# Tuning a nanobody against a DUF7662 domain

Let's begin with a tryptophan. It sits in a helix of our target, a DUF7662 domain-containing protein from Alphaproteobacteria, just after a run of acidic residues. Our binder is a nanobody of 123 residues.

Here is the target: MSAPRYARLRAYLAGLEGDPATLTFETIEEIVGGELPEAARADEDWWSNEPGQIVRRQTEGWLDAGYIVADVDLERGVARFVED

And here is the starting design: QVQLVETGGGLVQAGGSLRLSCVASGGTLDTYIVGWFRQAPGKERDFVAGIVSRSGSTYYQDSVKGRFTISRDNAKNTVYLQMNSLKPEDTAVYYCKAVDRGRGSLFSTSGVWGRGTLVTVSS

This is the structural model for those sequences.
Amino acid sequence: MSAPRYARLRAYLAGLEGDPATLTFETIEEIVGGELPEAARADEDWWSNEPGQIVRRQTEGWLDAGYIVADVDLERGVARFVED
Amino acid sequence: QVQLVETGGGLVQAGGSLRLSCVASGGTLDTYIVGWFRQAPGKERDFVAGIVSRSGSTYYQDSVKGRFTISRDNAKNTVYLQMNSLKPEDTAVYYCKAVDRGRGSLFSTSGVWGRGTLVTVSS
């Protein structure tokens, strides 16, 4: 199941029709309508493409749109999404 | 486990071109993200370019966009980096890295590295 906030990210990425997106954390927060958790800003593994065991995983926001996170730069606060 | 070997490095004049190859053995790259990194003397290893093997989607460090092209040849189990308009600042050891995309990204600690190939760009 997707959380409402990550469903907005999913919808945003689905609307790109396969184009890559480089998004700042601030832009992602605007899309999802709230602050990213501290783990997203501190831990590259938060951005992992592996499904977690926790319901309402953030990966629903990109995997369900057919995207993966290709890289993340925690210092600059930027994530790159590419079509899988 | 997949093993990676880079080739194609050498000495080239500024403005010139080189093509690097990253040949995989011991498995296919079908589920992998594959990327090129480089390490200049005295610097940390920096990302250059990546490709998602399944989709062919590519992405680049800003400083190389428009000059470098990453590609793959599935039949040869090989990923290439075409480097055009080379500058002395591109001088580095270039490394290939592969990560299963279900386990991480090119920036994860997991995955496999090649041994590197030296590129020297003279003025």

Every structure and binding effect you'll see is a model prediction, and experiments might tell a different story. A script chooses the mutations, and we compare each variant with the working design, the best so far. Numbering is sequential along each chain, with no antibody scheme, and the mutations are always in the binder.

## Y59R

We start in CDR2, replacing a tyrosine with arginine. The starting design has no reliable pose, so we can't say what Y59 touches. The prediction for Y59R is that binding is down. The variant can't be placed either, which leaves no contacts to explain why.

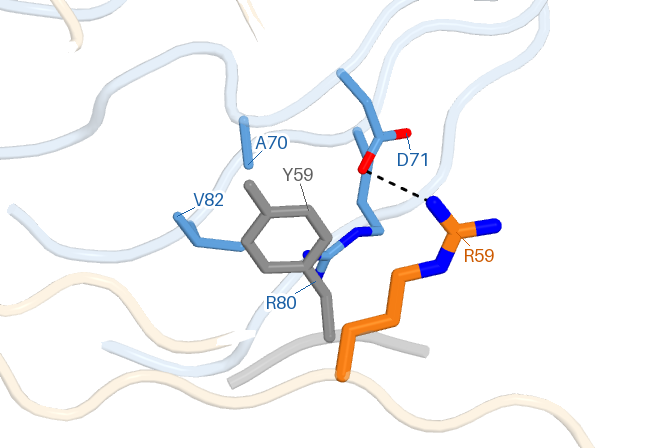
Y59R near target A70, D71, R80 and V82, with the old side chain gray, the new one orange and the target's residues blue. Only one of the repeated predictions is pictured each time, with dashes for its possible hydrogen bonds; only those that persist from model to model count as bonds in the text.

## G102E+F107G

Now to CDR3, where one position gains an acid and another loses a ring. Neither has known contacts yet. In the model, G102E+F107G seems to enhance affinity, and it becomes our working design.

We also get a credible pose. E102 packs against target P51 and hydrogen-bonds through its backbone to S48, while the backbone of G107 bonds to target D71. Perhaps glycine lets the loop lie closer, but we can't divide the credit between the mutations.

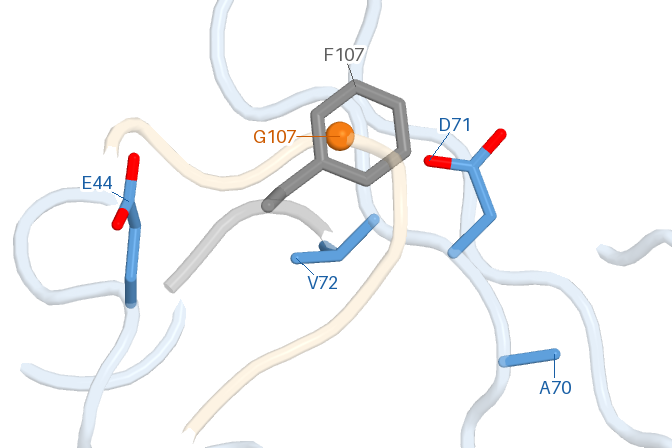
F107G beside target E44, A70, D71 and V72.

## I33R+L106D

I33, in CDR1, rests on target I68 and A70. L106, in CDR3, pairs backbone to backbone with A70 and leans on D71. The predicted outcome, against the working design, is a large loss, and the pose becomes uncertain. Arginine may suit that nonpolar patch poorly, aspartate may repel D71, or both.

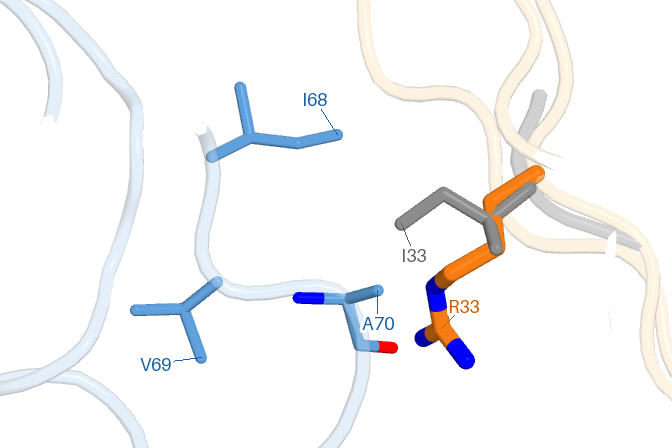
I33R laid onto the earlier design's pose, by target I68, V69 and A70.

## S55F+T109K

S55, in CDR2, hydrogen-bonds to the backbone of target E83 and touches D84. T109, in CDR3, bonds through its own backbone to target E44. By the calculation, this pair appears to compromise binding, and no dependable pose remains. Phenylalanine has no hydroxyl to offer E83, which is a plausible cause, though the lysine could contribute.

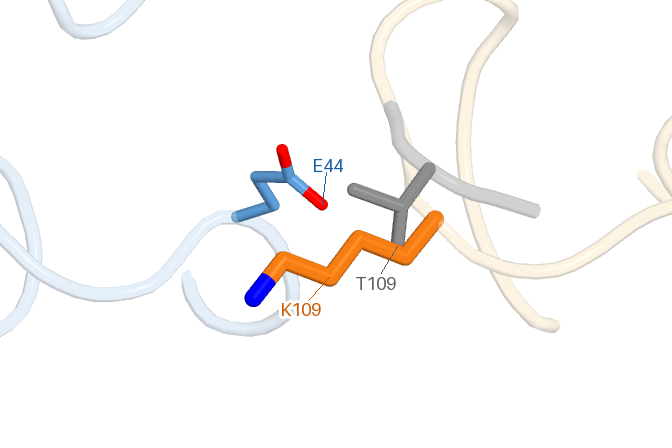
T109K beside target E44.

## V52H

V52, in CDR2, nestles against target I68 and V82. Here is the model's call for V52H: binding is sharply down. The binder no longer settles into place. I'd infer that, as this design sits, a polar ring is hard to fit where the valine packs.

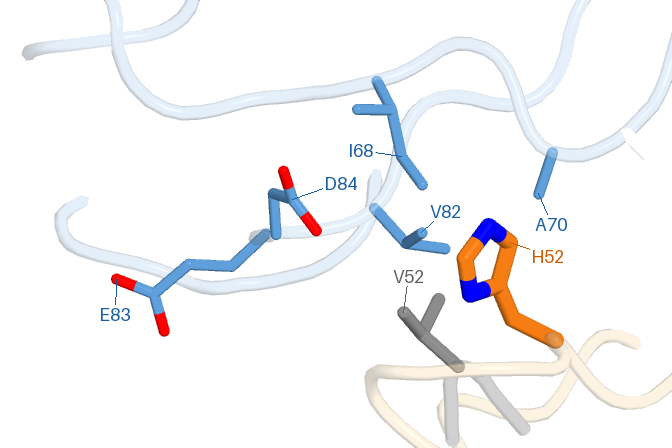
V52H among target I68, A70, V82, E83 and D84.

## V52P

Take that same valine, on target I68 and V82, and try proline. V52P seems to diminish predicted affinity severely, again without a trustworthy pose. Proline is compact, but it restricts the backbone and removes an amide hydrogen, so it may distort CDR2.

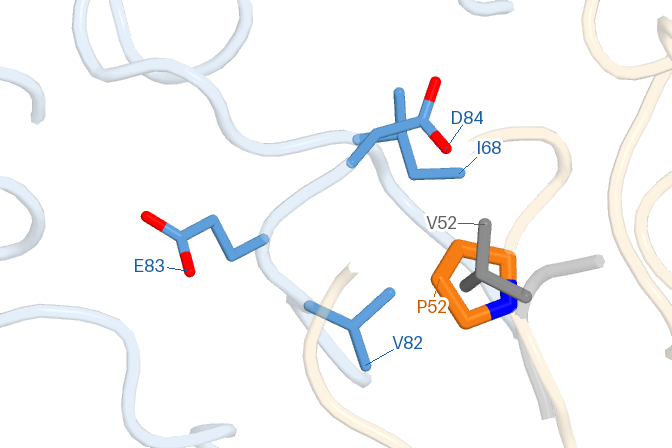
V52P near target I68, V82, E83 and D84.

## E102D

Next we shorten the CDR3 glutamate that touches target S48 and P51. The computed outcome for E102D is a wash, so we keep the glutamate. The aspartate makes a backbone-to-backbone bond with target E50 instead. Both acids bond through their main chain, which may be why length matters little.

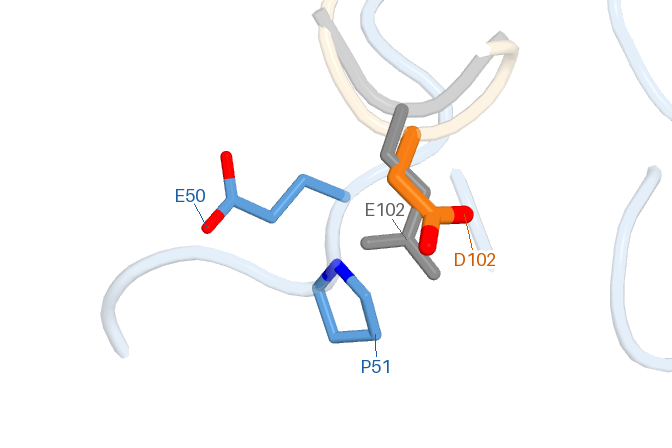
E102D beside target E50 and P51.

## S108Y

S108, also in CDR3, lies against target E44. According to the model, S108Y appears to be neutral. The tyrosine keeps that contact and adds a hydrogen bond to E44's backbone. Notice that an extra bond needn't bring a gain; it may only replace one with water. Serine stays.

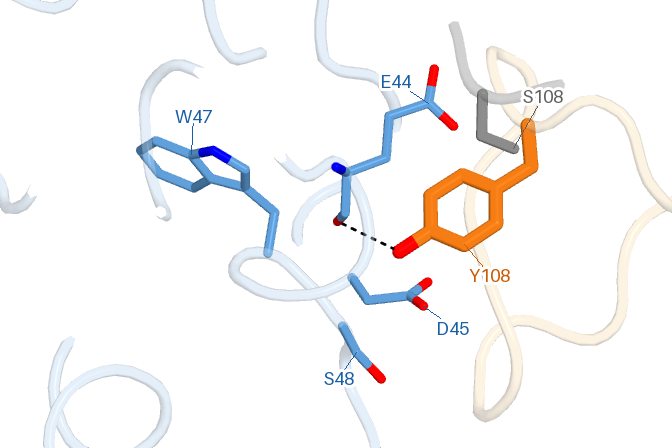
S108Y with target E44, D45, W47 and S48.

## V52M

Back to the valine on target I68 and V82, this time with methionine. The predicted call is that binding is far down, and the pose is unresolved. Methionine is hydrophobic too, so greasiness alone seems insufficient. In this design, valine's short, branched shape probably matters.

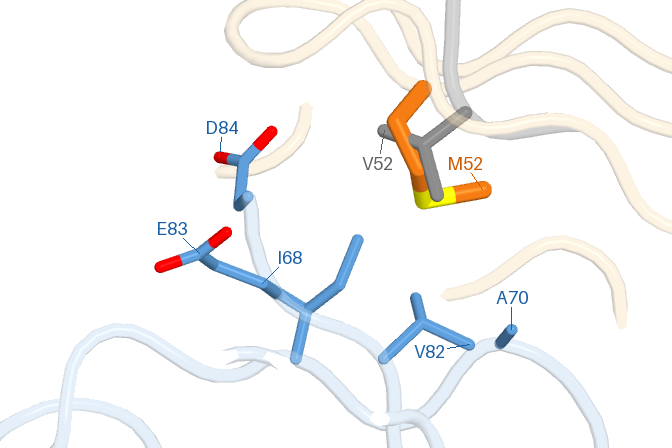
V52M among target I68, A70, V82, E83 and D84.

## T109D

Recall that T109 reaches target E44 through its backbone. T109D seems to leave modelled affinity intact. The aspartate has no lasting contact with the target, which suggests the original bond is dispensable. With nothing gained, we keep threonine.

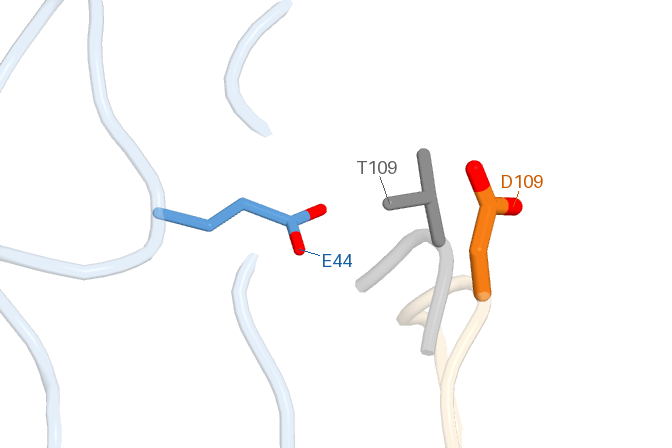
T109D near target E44.

## T109N

What about an uncharged amide in place of that threonine and its bond to target E44? The predicted outcome for T109N is a wash. Asparagine only grazes E44, consistent with a position on the fringe of the interface, and the working design stands.

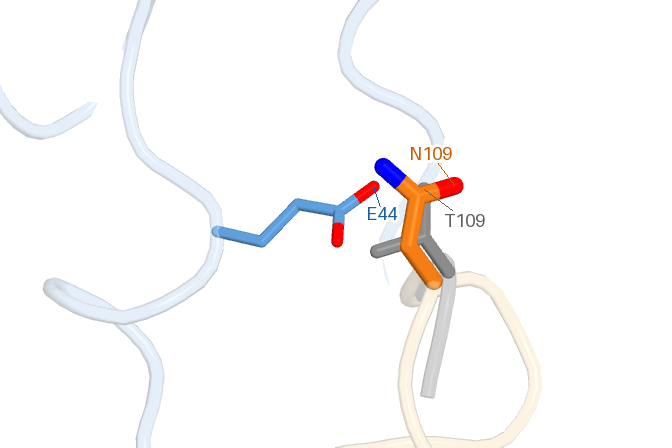
T109N near target E44.

## I33R+L106R

Here arginine replaces both I33, on target I68 and A70, and L106, on A70 and D71. In the prediction, the pair appears to compromise binding badly, leaving no convincing pose. Either charge at 106 has now accompanied a large loss, so the shared I33R is a natural suspect. But both variants also remove the leucine, and neither isolates the cause.

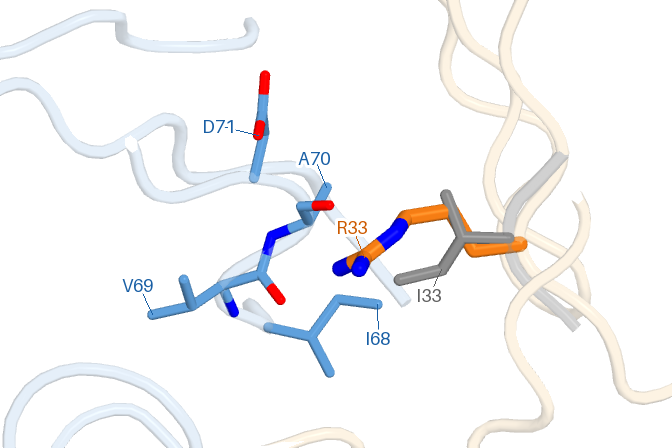
I33R laid onto the earlier design's pose, by target I68, V69, A70 and D71.

## S57P

S57, in CDR2, hydrogen-bonds to the backbone of target E83. The computed call for S57P is that binding is down, and we lose any clear pose. Proline removes the hydroxyl and stiffens the chain, and either change could loosen CDR2's hold.

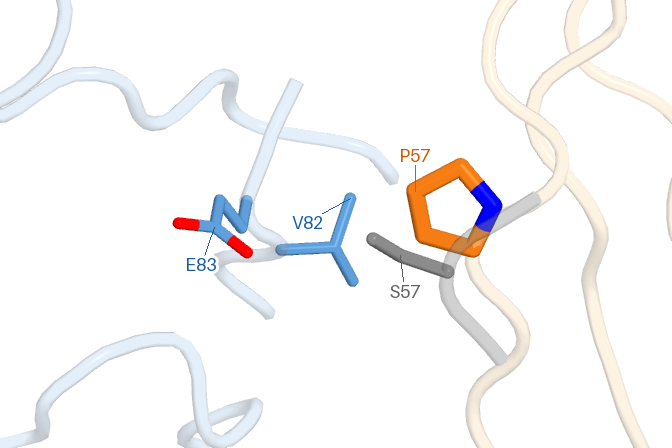
S57P beside target V82 and E83.

## S105H

S105, in CDR3, sits against target A70 and D71. S105H seems to enhance predicted affinity, and we carry it forward.

And here is our tryptophan. The histidine packs on target W47, along with V69, A70, D71 and V72, and hydrogen-bonds to the backbone of E44. Its ring likely fills space between helix and strand that serine leaves empty, while its nitrogen supplies a polar anchor.

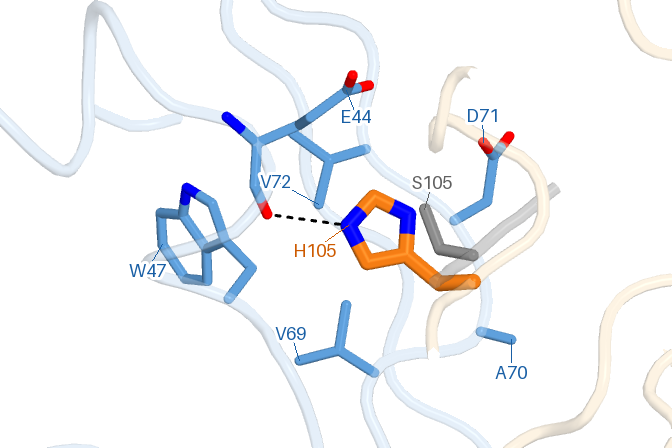
S105H among target E44, W47, V69, A70, D71 and V72.

## Y59T

With a pose in hand, we can see Y59 spread across target P20, A70, R80 and V82. The modelled outcome for Y59T is a large gain, and it joins the working design.

Threonine itself touches only R80 and V82, but look around it. Binder F47 now packs on target D71, S57 meets V82, and the backbone of Y60 bonds to R80. Meanwhile binder V52 leaves V82, R101 stops packing on D84, and T109 releases target E44. A smaller side chain apparently lets the nanobody reseat itself. That would also fit the earlier loss with arginine, which is long and could repel R80.

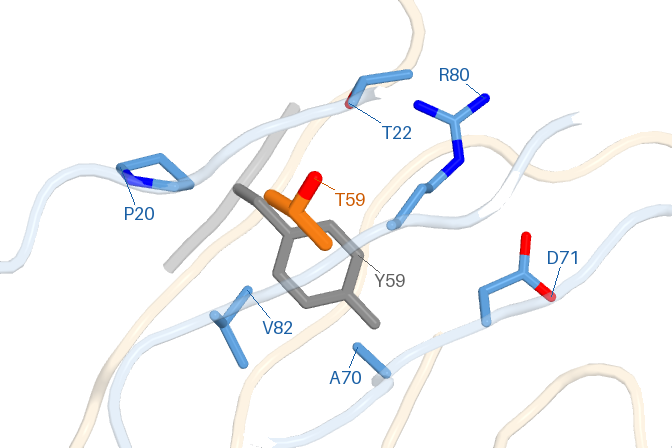
Y59T with target P20, T22, A70, D71, R80 and V82.

## V52H+S110G

V52 now touches just target I68, and S110, in CDR3, has no persistent contact. By the calculation, V52H+S110G appears to be neutral, so we don't adopt it.

The histidine packs on I68 and D84 and hydrogen-bonds to D84, while G110 stays clear of the target. Binder S57 gains packing on E83, and S55 loses its packing on D84. Why is histidine tolerated here? The reseated interface may give it room, although S110G could also be helping.

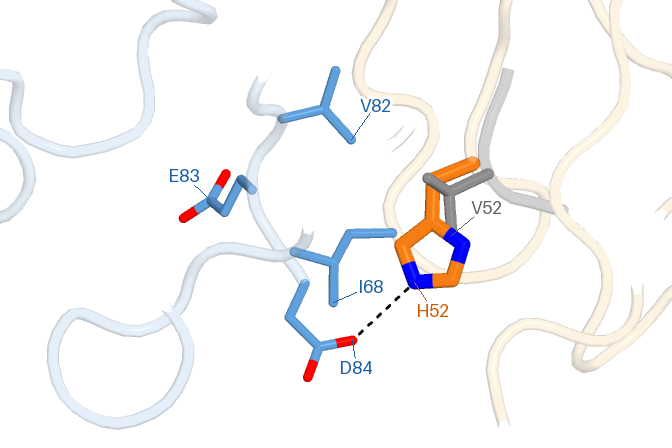
V52H with target I68, V82, E83 and D84.

## What this target wants

Our best design carries Y59T+G102E+S105H+F107G. It has a confidently modelled interface and is predicted to bind far better than the start.

Here is its sequence: QVQLVETGGGLVQAGGSLRLSCVASGGTLDTYIVGWFRQAPGKERDFVAGIVSRSGSTTYQDSVKGRFTISRDNAKNTVYLQMNSLKPEDTAVYYCKAVDRERGHLGSTSGVWGRGTLVTVSS

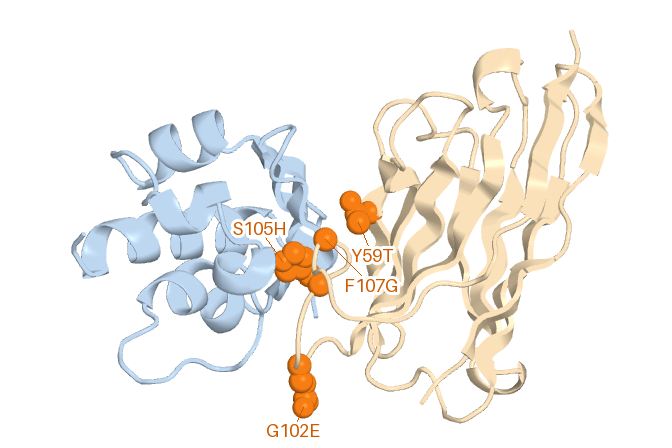
The whole final complex, with the target pale blue, the binder pale orange and the side chains that differ from the start as orange spheres.

So what do the predictions favor? In CDR3, they favor a ring that can hydrogen-bond at 105, against target W47, followed by L106 and G107 bonding through their backbones to A70 and D71. At 59, they favor a short side chain like threonine over target R80 and V82.

They also favor keeping compact hydrophobic residues, I33 and V52, on target I68, and small hydroxyls, S55 and S57, at the backbone of E83. Around the rim, binder R54 and R101 form salt bridges with target D84, and binder D46 forms one with R76. Binder E44 lies near the like-charged target E75. No variant tests those charges.

Positions 102, 108 and 109 tolerate some substitutions without a predicted gain. What the predictions argue against is proline at 52 or 57, arginine at 59, charges at 33 and 106 together, and the S55F+T109K pair. Be wary of larger residues at 52, too, remembering that a position's tolerance can depend on the rest of the design.